# Mutating a nanobody against nucleoid-associated protein BWX81_00619

The target was nucleoid-associated protein BWX81_00619, from Spirochaetota.

Target sequence: MDLSNIFDMLKNPQALKMQAEEMQRKINAIRATGQAGGGMVKITLSGNMELLECLISPELSDIKDIPLLQDLIRAAHHDAAEKIKEAIQKEFAGSLGEFSTGIPFGNFPGNFKGTEV

Starting nanobody, numbered sequentially along the chain: EVQLVESGGGLVQPGGSLRLSCAASGRTSSIIAAAWFRQAPGQEREFVAGIIAGNGRTLYADSVRGRFTNSRDNSKNTLYLQMNSLRAEDTAVYYCAALALEYDAGTGQFAFYVYWGQGTLVTVSS

Modelled complex:
């Protein structure tokens, strides 16, 4: 999508819908793996925060300390979620470079509803 | 969400000038571009002038180039349209529009939203 024609998109709901769908496809394709315990627990999330994998090292196959395993899982998930946020921000800046240089993306927008798209 | 309110419309003689204002409120940090459109009776809404939020770059329809100037005041979240050398053909309801890019954490999706003001009438007549 050539974003240099952004003003034509404001009047054309079909072009705006197509751009939104393309960005959503890019987000859905993002994967990030977080880890904890030096890699003994690894969690992979998608860009829409779906849990795709939870890998537990065989070194933990006889674990007796269930609260420790729970903590490692929570930590790995947190690490994956932060990496997903960073990847979405990077993808977004690359797609909207000149449009987004004056907009801080460290704070993702909250829940908003527009009138179209 | 973003709300847009236009003002500054009115009756003016040919050759005259008007300045339109569009005040934005709400989640204005999500706006990536803003523009003026106009609609004469029986006509489709047409692009007049636009501005990109990040770098301030402007674009004009050929019918208004050299006569209209689009500008902004980021401290007031306000977009302006200075209209000079007005002609009868400029008579229309003028609308402010904003394009926003937002992330919805509930769905995990980015989306584009278009917000429109309610319009301000400009009449150019003798």
């Amino acid at each position: 999508m050539d974003l240099s024609n952004i003003f034509d998109m404001l009047k054309n709901p079909q072009a705006l819908k197509m751009q939104a769908e393309e960005m959503q496809r890019k987000i859905n394709a993002i994967r990030a793996t977080g880890q904890a315990g030096g890699g003994m627990v690894k969690i992979t999330l998608s860009g829409n925060m779906e849990l795709l994998e939870c890998l537990i090292s065989p070194e933990l196959s006889d674990i007796k300390d269930i609260p420790l395993l729970q903590d490692l899982i929570r930590a790995a998930h947190h690490d994956a979620a932060e990496k997903i946020k960073e990847a979405i921000q990077k993808e977004f800046a690359g797609s909207l470079g000149e449009f987004s240089t004056g907009i801080p993306f460290g704070n993702f927008p909250g829940n908003f509803k527009g009138t179209e798209v | 969400e973003v709300q847009l309110v236009e003002s500054g419309g009115g009756l003016v003689q040919p050759g005259g000038s008007l300045r339109l204002s569009c005040a934005a409120s709400g989640r204005t940090s999500s706006i990536i571009a803003a523009a003026w459109f106009r609609q004469a009776p029986g006509q489709e809404r047409e692009f007049v002038a636009g501005i990109i939020a990040g770098n301030g770059r402007t674009l004009y329809a050929d019918s208004v180039r050299g006569r209209f100037t689009n500008s902004r005041d980021n401290s007031k979240n306000t977009l302006y349209l200075q209209m000079n050398s007005l002609r009868a053909e400029d008579t229309a309801v003028y609308y402010c529009a904003a394009l926003a890019l937002e992330y919805d954490a509930g769905t995990g999706q980015f989306a584009f939203y278009v917000y429109w003001g309610q319009g301000t009438l400009v009449t150019v007549s003798s």

Every structure and binding outcome here was predicted by computation, and none was measured.

## Round 1: N55K

Binder N55, in CDR2, became a longer, positively charged lysine. The starting design, the first incumbent, had no reliable placement on the target, so the asparagine had no identifiable partners.

Think of N55K as a neutral mutation for predicted binding. The placement remained uncertain, leaving no contacts to interpret, and the lysine was not kept.

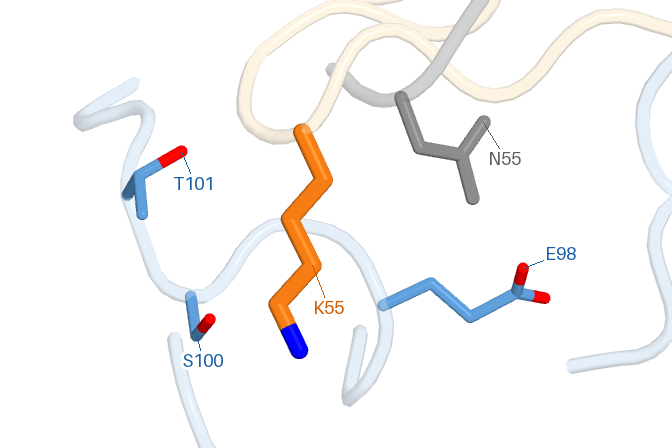
Binder N55K, with the old side chain in gray, the new one in orange and target E98, S100 and T101 in blue. Only one of the repeated predictions is pictured each time, with dashes for its possible hydrogen bonds; some don't hold up in repeat predictions, and the text doesn't count them.

## Round 2: R57I, A98I, F112L and Y115F

Binder R57 in CDR2 lost its charge, while in CDR3 A98 grew, F112 lost its ring and Y115 its hydroxyl. None had established contacts.

With these mutations in place, predicted binding was about the same as for the incumbent. The hydrophobic replacements did not settle the nanobody onto a site, and all were dropped.

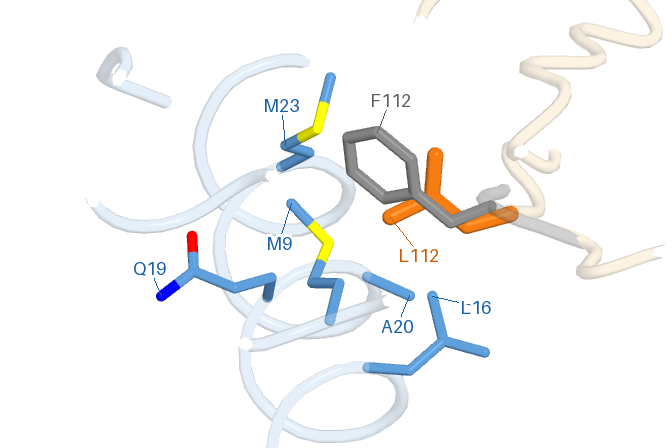
Binder F112L with target M9, L16, Q19, A20 and M23.

## Round 3: A35Y, F110A, F112N and Y115H

Binder A35 in CDR1 became a bulky tyrosine, and the CDR3 aromatics F110, F112 and Y115 became smaller or more polar. Their original partners were unknown.

The combination yielded a binder expected to grip the target less firmly than the incumbent, and it was discarded. Removing aromatic surface may have hurt, but there was no trustworthy pose, and no single mutation could be blamed.

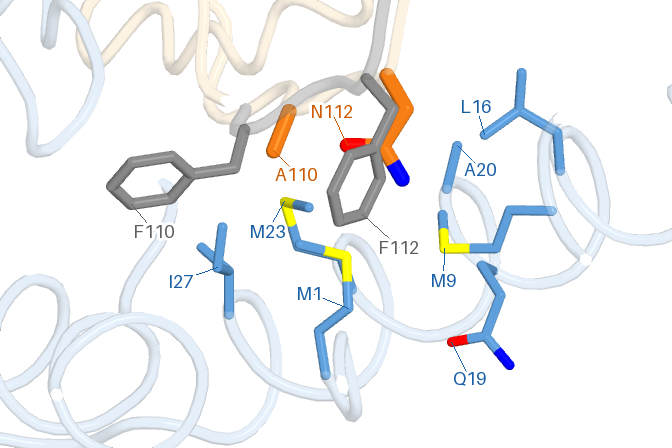
Binder F112N and F110A with target L16, Q19, A20, M23 and I27.

## Round 4: E102Y

Binder E102, a negatively charged CDR3 residue with no assignable contacts, became tyrosine.

Think of E102Y as a large upgrade to predicted binding. The complex now had a credible pose, with the tyrosine resting against target F108 and F112. An aromatic ring probably suited these phenylalanines much better than a carboxylate, which is costly to pull away from water. This design became the incumbent.

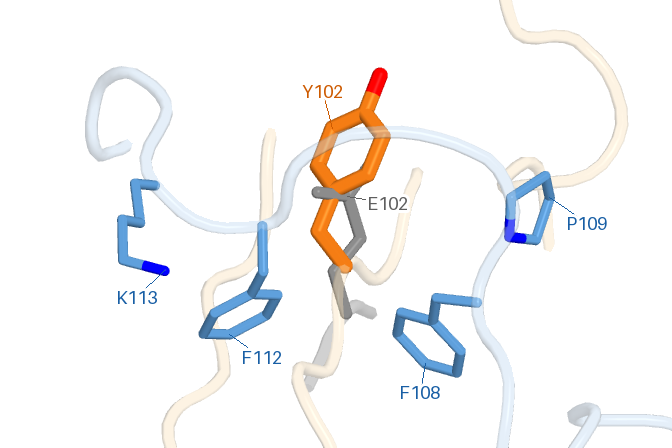
Binder E102Y with target F108, P109, F112 and K113.

## Round 5: Y103F

The neighbouring binder residue, Y103, became phenylalanine, losing only its hydroxyl. It had lain against target I88, F92, F105 and F108.

With Y103F in place, modelled binding was stronger than for the incumbent. The ring still met target I88, F92 and F108, though no longer F105. These partners are all nonpolar, so the likely benefit was no longer burying a hydroxyl among side chains unable to hydrogen-bond with it. Y103F was carried forward with E102Y.

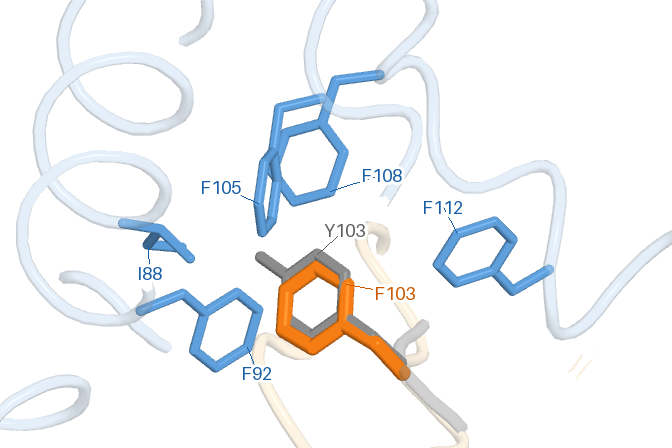
Binder Y103F with target I88, F92, F105 and F108.

## Round 6: F112L

Binder F112 in CDR3 became leucine, this time alone. Its ring had touched target L16, A20, M23 and L96, all in helices.

F112L yielded a binder predicted to hold the target about as firmly as the incumbent. Leucine reached only target L16 and A20, while binder V114 picked up a contact with target L16. That may have offset the smaller side chain's shorter reach. The incumbent kept its phenylalanine.

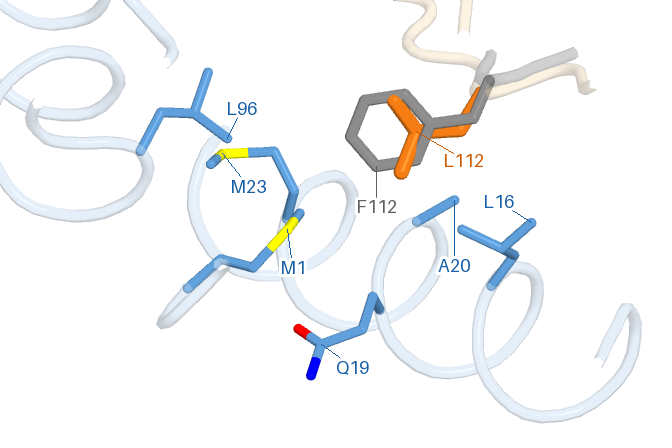
Binder F112L with target L16, A20, M23 and L96.

## Round 7: F110Y

Binder F110 in CDR3 gained a hydroxyl. It had nestled against target A20, M23, Q24 and I27 along a helix, with its backbone hydrogen-bonded to Q24.

Think of F110Y as a large downgrade to predicted binding. Tyrosine kept the same packing partners and formed hydrogen bonds to the backbone of target A20, M23 and Q24, so the contacts alone did not explain the loss. Possibly a helix whose backbone was already internally hydrogen-bonded offered little reward for burying a hydroxyl. The mutation was rejected.

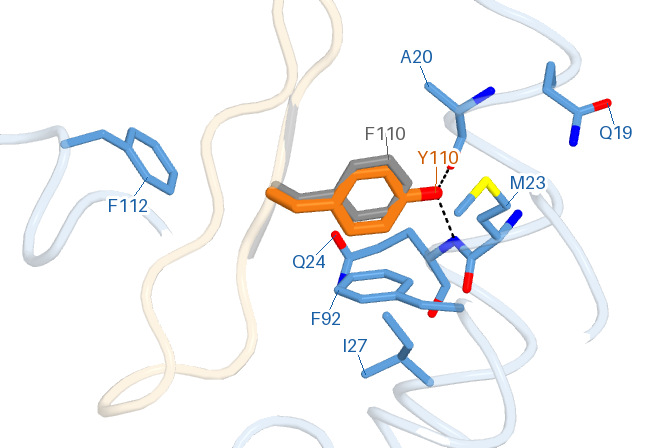
Binder F110Y with target A20, M23, Q24 and I27.

## Round 8: L99H

Binder L99 in CDR3 became histidine. The leucine had sat among the aliphatic side chains of target I6, L10 and L16.

With L99H in place, computed binding was far weaker than for the incumbent. Histidine retained only target L10, and binder F112 lost touch with target L16. A flat, polar ring was probably a poor match for this oily cluster, and leucine stayed.

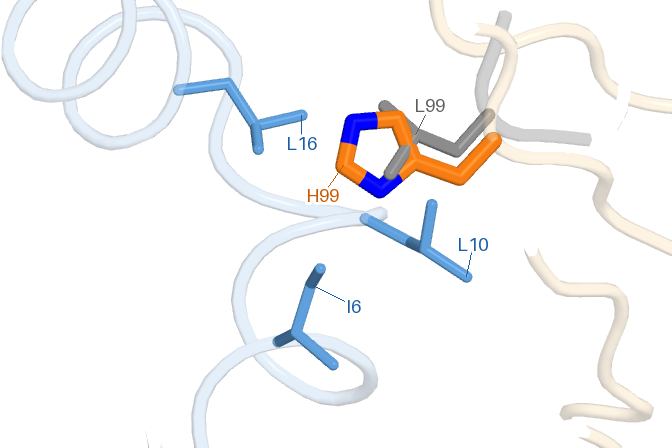
Binder L99H with target I6, L10 and L16.

## Round 9: F112W

Binder F112, which contacted target L16, A20, M23 and L96, was enlarged to tryptophan.

F112W yielded a binder with a weaker predicted grip than the incumbent's. The indole kept target L16 and M23 and reached Q19, but gave up A20 and L96. Since leucine had been tolerated, the site seemed to accept a smaller hydrophobic group more readily than a larger one. Tryptophan was not retained.

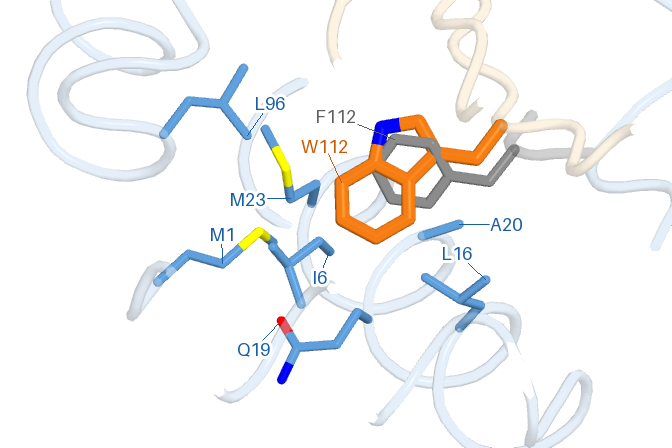
Binder F112W with target L16, Q19, A20, M23 and L96.

## Round 10: L99F

Binder L99, the partner of target I6, L10 and L16, became phenylalanine, which is also nonpolar but larger and flatter.

Think of L99F as a large step down in predicted binding. The ring touched target I6 and L10 but not L16, and the nanobody shifted. Target K11 lost its hydrogen bond to the backbone of binder R45 and its packing with binder W116, both framework residues, and binder F112 parted from target L96. Shape apparently mattered here as well as hydrophobicity. The incumbent stood.

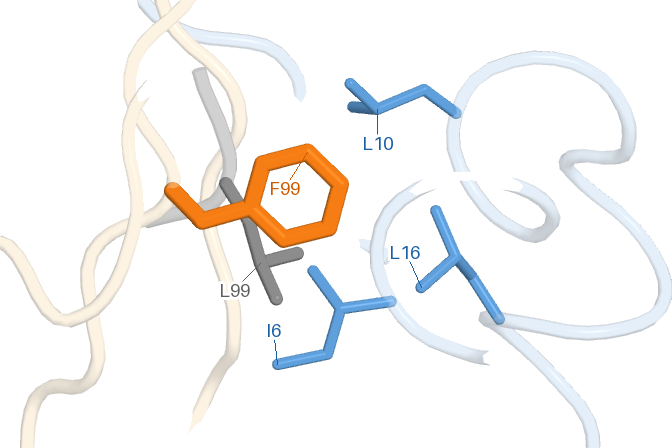
Binder L99F with target I6, L10 and L16.

## Round 11: L99N

Binder L99, still against target I6, L10 and L16, became asparagine, which branches similarly but ends in an amide.

With L99N in place, predicted binding fell far below the incumbent's, and the nanobody could no longer be placed reliably. Together with histidine and phenylalanine, this suggested that the site needed both leucine's shape and its nonpolar character. The mutation was dropped.

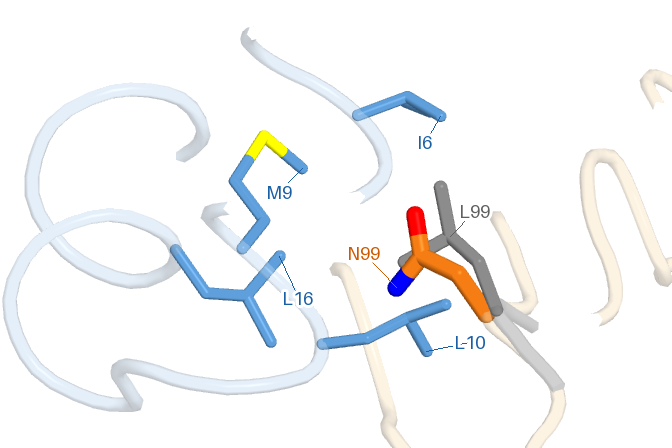
Binder L99N with target I6, M9, L10 and L16.

## Round 12: I32L, A34Y, I52R and G106E

These mutations spanned all three binder loops. In CDR1, I32 had grazed target F99, and A34 target F7. In CDR2, I52 had packed against target L3, E98 and F99, while in CDR3, G106 had brushed target N48, M49 and G110.

The set yielded a binder expected to grip far less firmly than the incumbent. Binder L32 met target I6 and F99, while binder Y34 and E106 made only glancing contact. Binder R52 formed a salt bridge with target E98, hydrogen-bonded to the backbone of target S4 and lay against target F7 and F99.

Elsewhere, binder E1 and R27 gained hydrogen bonds to the target backbone, but binder R45, F112 and W116 lost their contacts with target K11, L96 and L10, respectively. The added bulk may have disturbed the existing fit, although no individual cause was isolated. None of the mutations was kept.

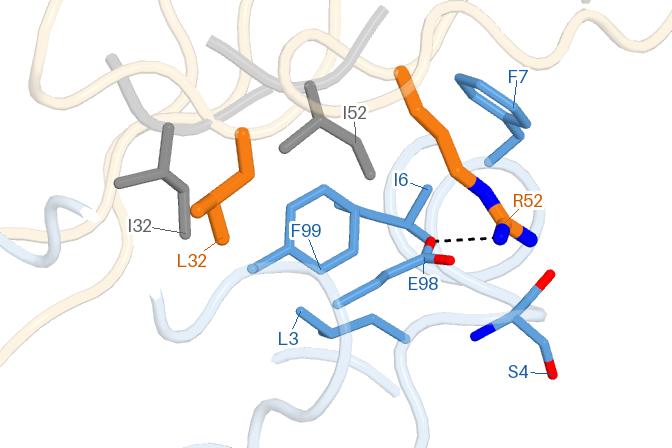
Binder I52R and I32L with target L3, S4, I6, F7, E98 and F99.

## Round 13: I52V, L101A, G106S and F112L

Binder I52, L101 and F112 were trimmed, and binder G106 became serine. The isoleucine had contacted target L3, E98 and F99, and the phenylalanine target L16, A20, M23 and L96. In CDR3, the leucine had only skimmed target L96 and I103, and the glycine target N48, M49 and G110.

Think of this combination as an upgrade to predicted binding. Binder V52 kept the isoleucine's partners, A101 settled against target I103, binder S106 brushed target M49, and binder L112 met target Q19 and A20. The pose moved, bringing binder I32, F103 and V114 onto target G102, I27 and L16, respectively. Binder F110 lost its packing with target Q24, as did binder W116 with target L10.

Smaller side chains may have let the loops seat more comfortably, but the credit belonged to the group, and F112L alone had been neutral. All four entered the incumbent.

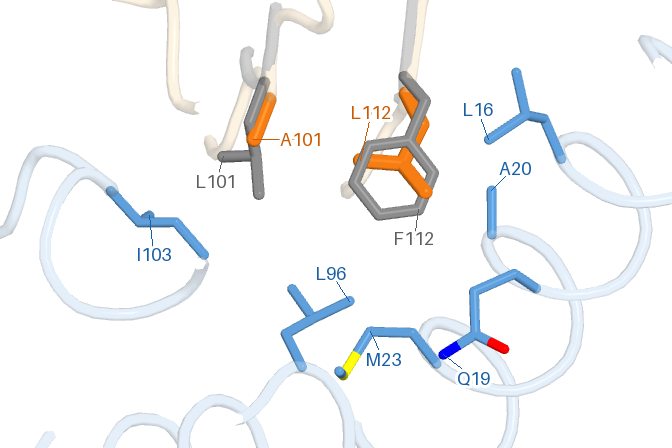
Binder F112L and L101A with target L16, Q19, A20, L96 and I103.

## Round 14: A53W

Binder A53 in CDR2, which had no consistent contact with the target, became tryptophan.

With A53W in place, modelled binding was about level with the incumbent's. The tryptophan found no lasting partner either, although binder Y102 gained a contact with target F112. The new ring was probably too far from the target to contribute, and alanine stayed.

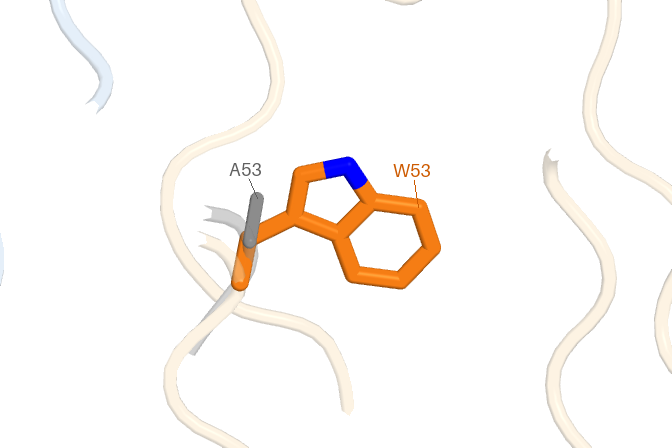
Binder A53W, with no target residue near enough to be drawn.

## Round 15: A111E and Y113T

In CDR3, binder A111 became a charged glutamate and Y113 a smaller threonine. Neither had touched the target consistently.

The pair yielded a binder predicted to grip more firmly than the incumbent. Neither new residue made a persistent contact, so direct interactions did not explain the gain. Elsewhere, binder S30 reached target P104, and binder Y102 reached target P104 and G106, while binder I32 left target G102 and binder F103 left target F92. The mutations may have altered the loop's preferred shape, and both were kept.

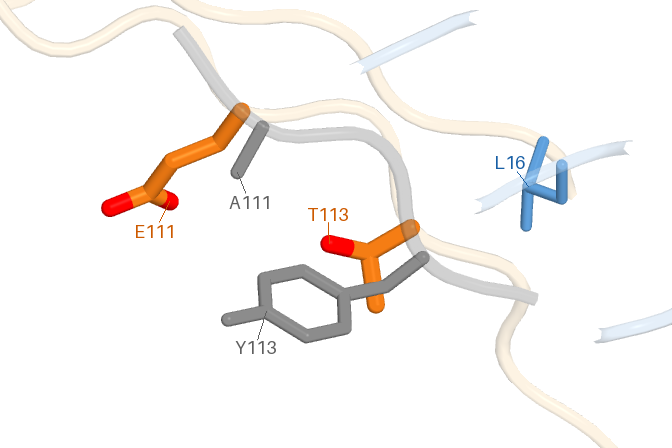
Binder Y113T and A111E with target L16.

## The design with I52V, L101A, E102Y, Y103F, G106S, A111E, F112L and Y113T

The best design overall came from round 15: EVQLVESGGGLVQPGGSLRLSCAASGRTSSIIAAAWFRQAPGQEREFVAGIVAGNGRTLYADSVRGRFTNSRDNSKNTLYLQMNSLRAEDTAVYYCAALAAYFDASTGQFELTVYWGQGTLVTVSS

Its predicted binding was far stronger than the starting nanobody's, and its interface was modelled with confidence.

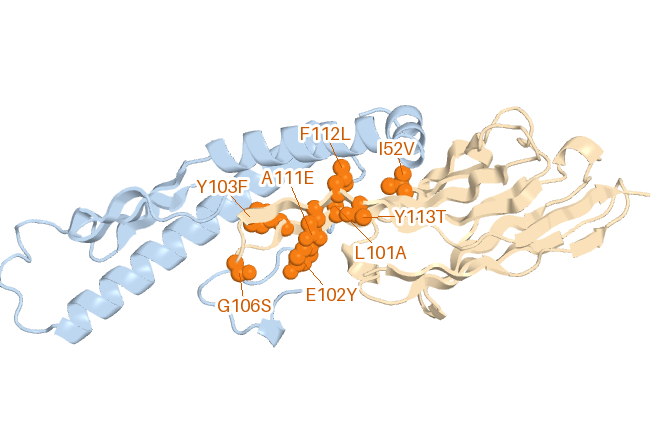
The whole final complex, with the target in pale blue, the binder in pale orange and the side chains that differ from the start as orange spheres.

## What this target wants from a binder

The predictions favored a CDR3 that presented well-fitted hydrophobic side chains. Leucine was preferred at binder position 99, against target L10. Binder F110 covered target A20, M23, I27 and F92, and either leucine or phenylalanine served at binder position 112, beside target L16 and A20.

Tyrosine was favored at binder position 102, ending up against target P104 and G106. Binder position 103 favored phenylalanine, which finally lay among target I27, M49, I88, F105 and F108. The backbone of binder F103 and A105 hydrogen-bonded to the target's loop at P104 and G106, and binder D104 and S106 bonded to target N107.

Around this core, binder I32, A33 and V52 gathered on target F99, and binder N55 and R57 supplied polar partners for target E98. The framework aromatics F37, F47 and W116 together covered target F7, L10 and K11. Most of these supporting positions were never tested singly.

The predictions disfavored hydroxyls on the rings at binder positions 103 and 110, polar or aromatic replacements at 99, and tryptophan at 112. As groups, they favored compact residues at binder positions 52, 101, 106 and 112 and polar ones at 111 and 113, and they disfavored the bulkier, charged set that included I52R, despite its new salt bridge.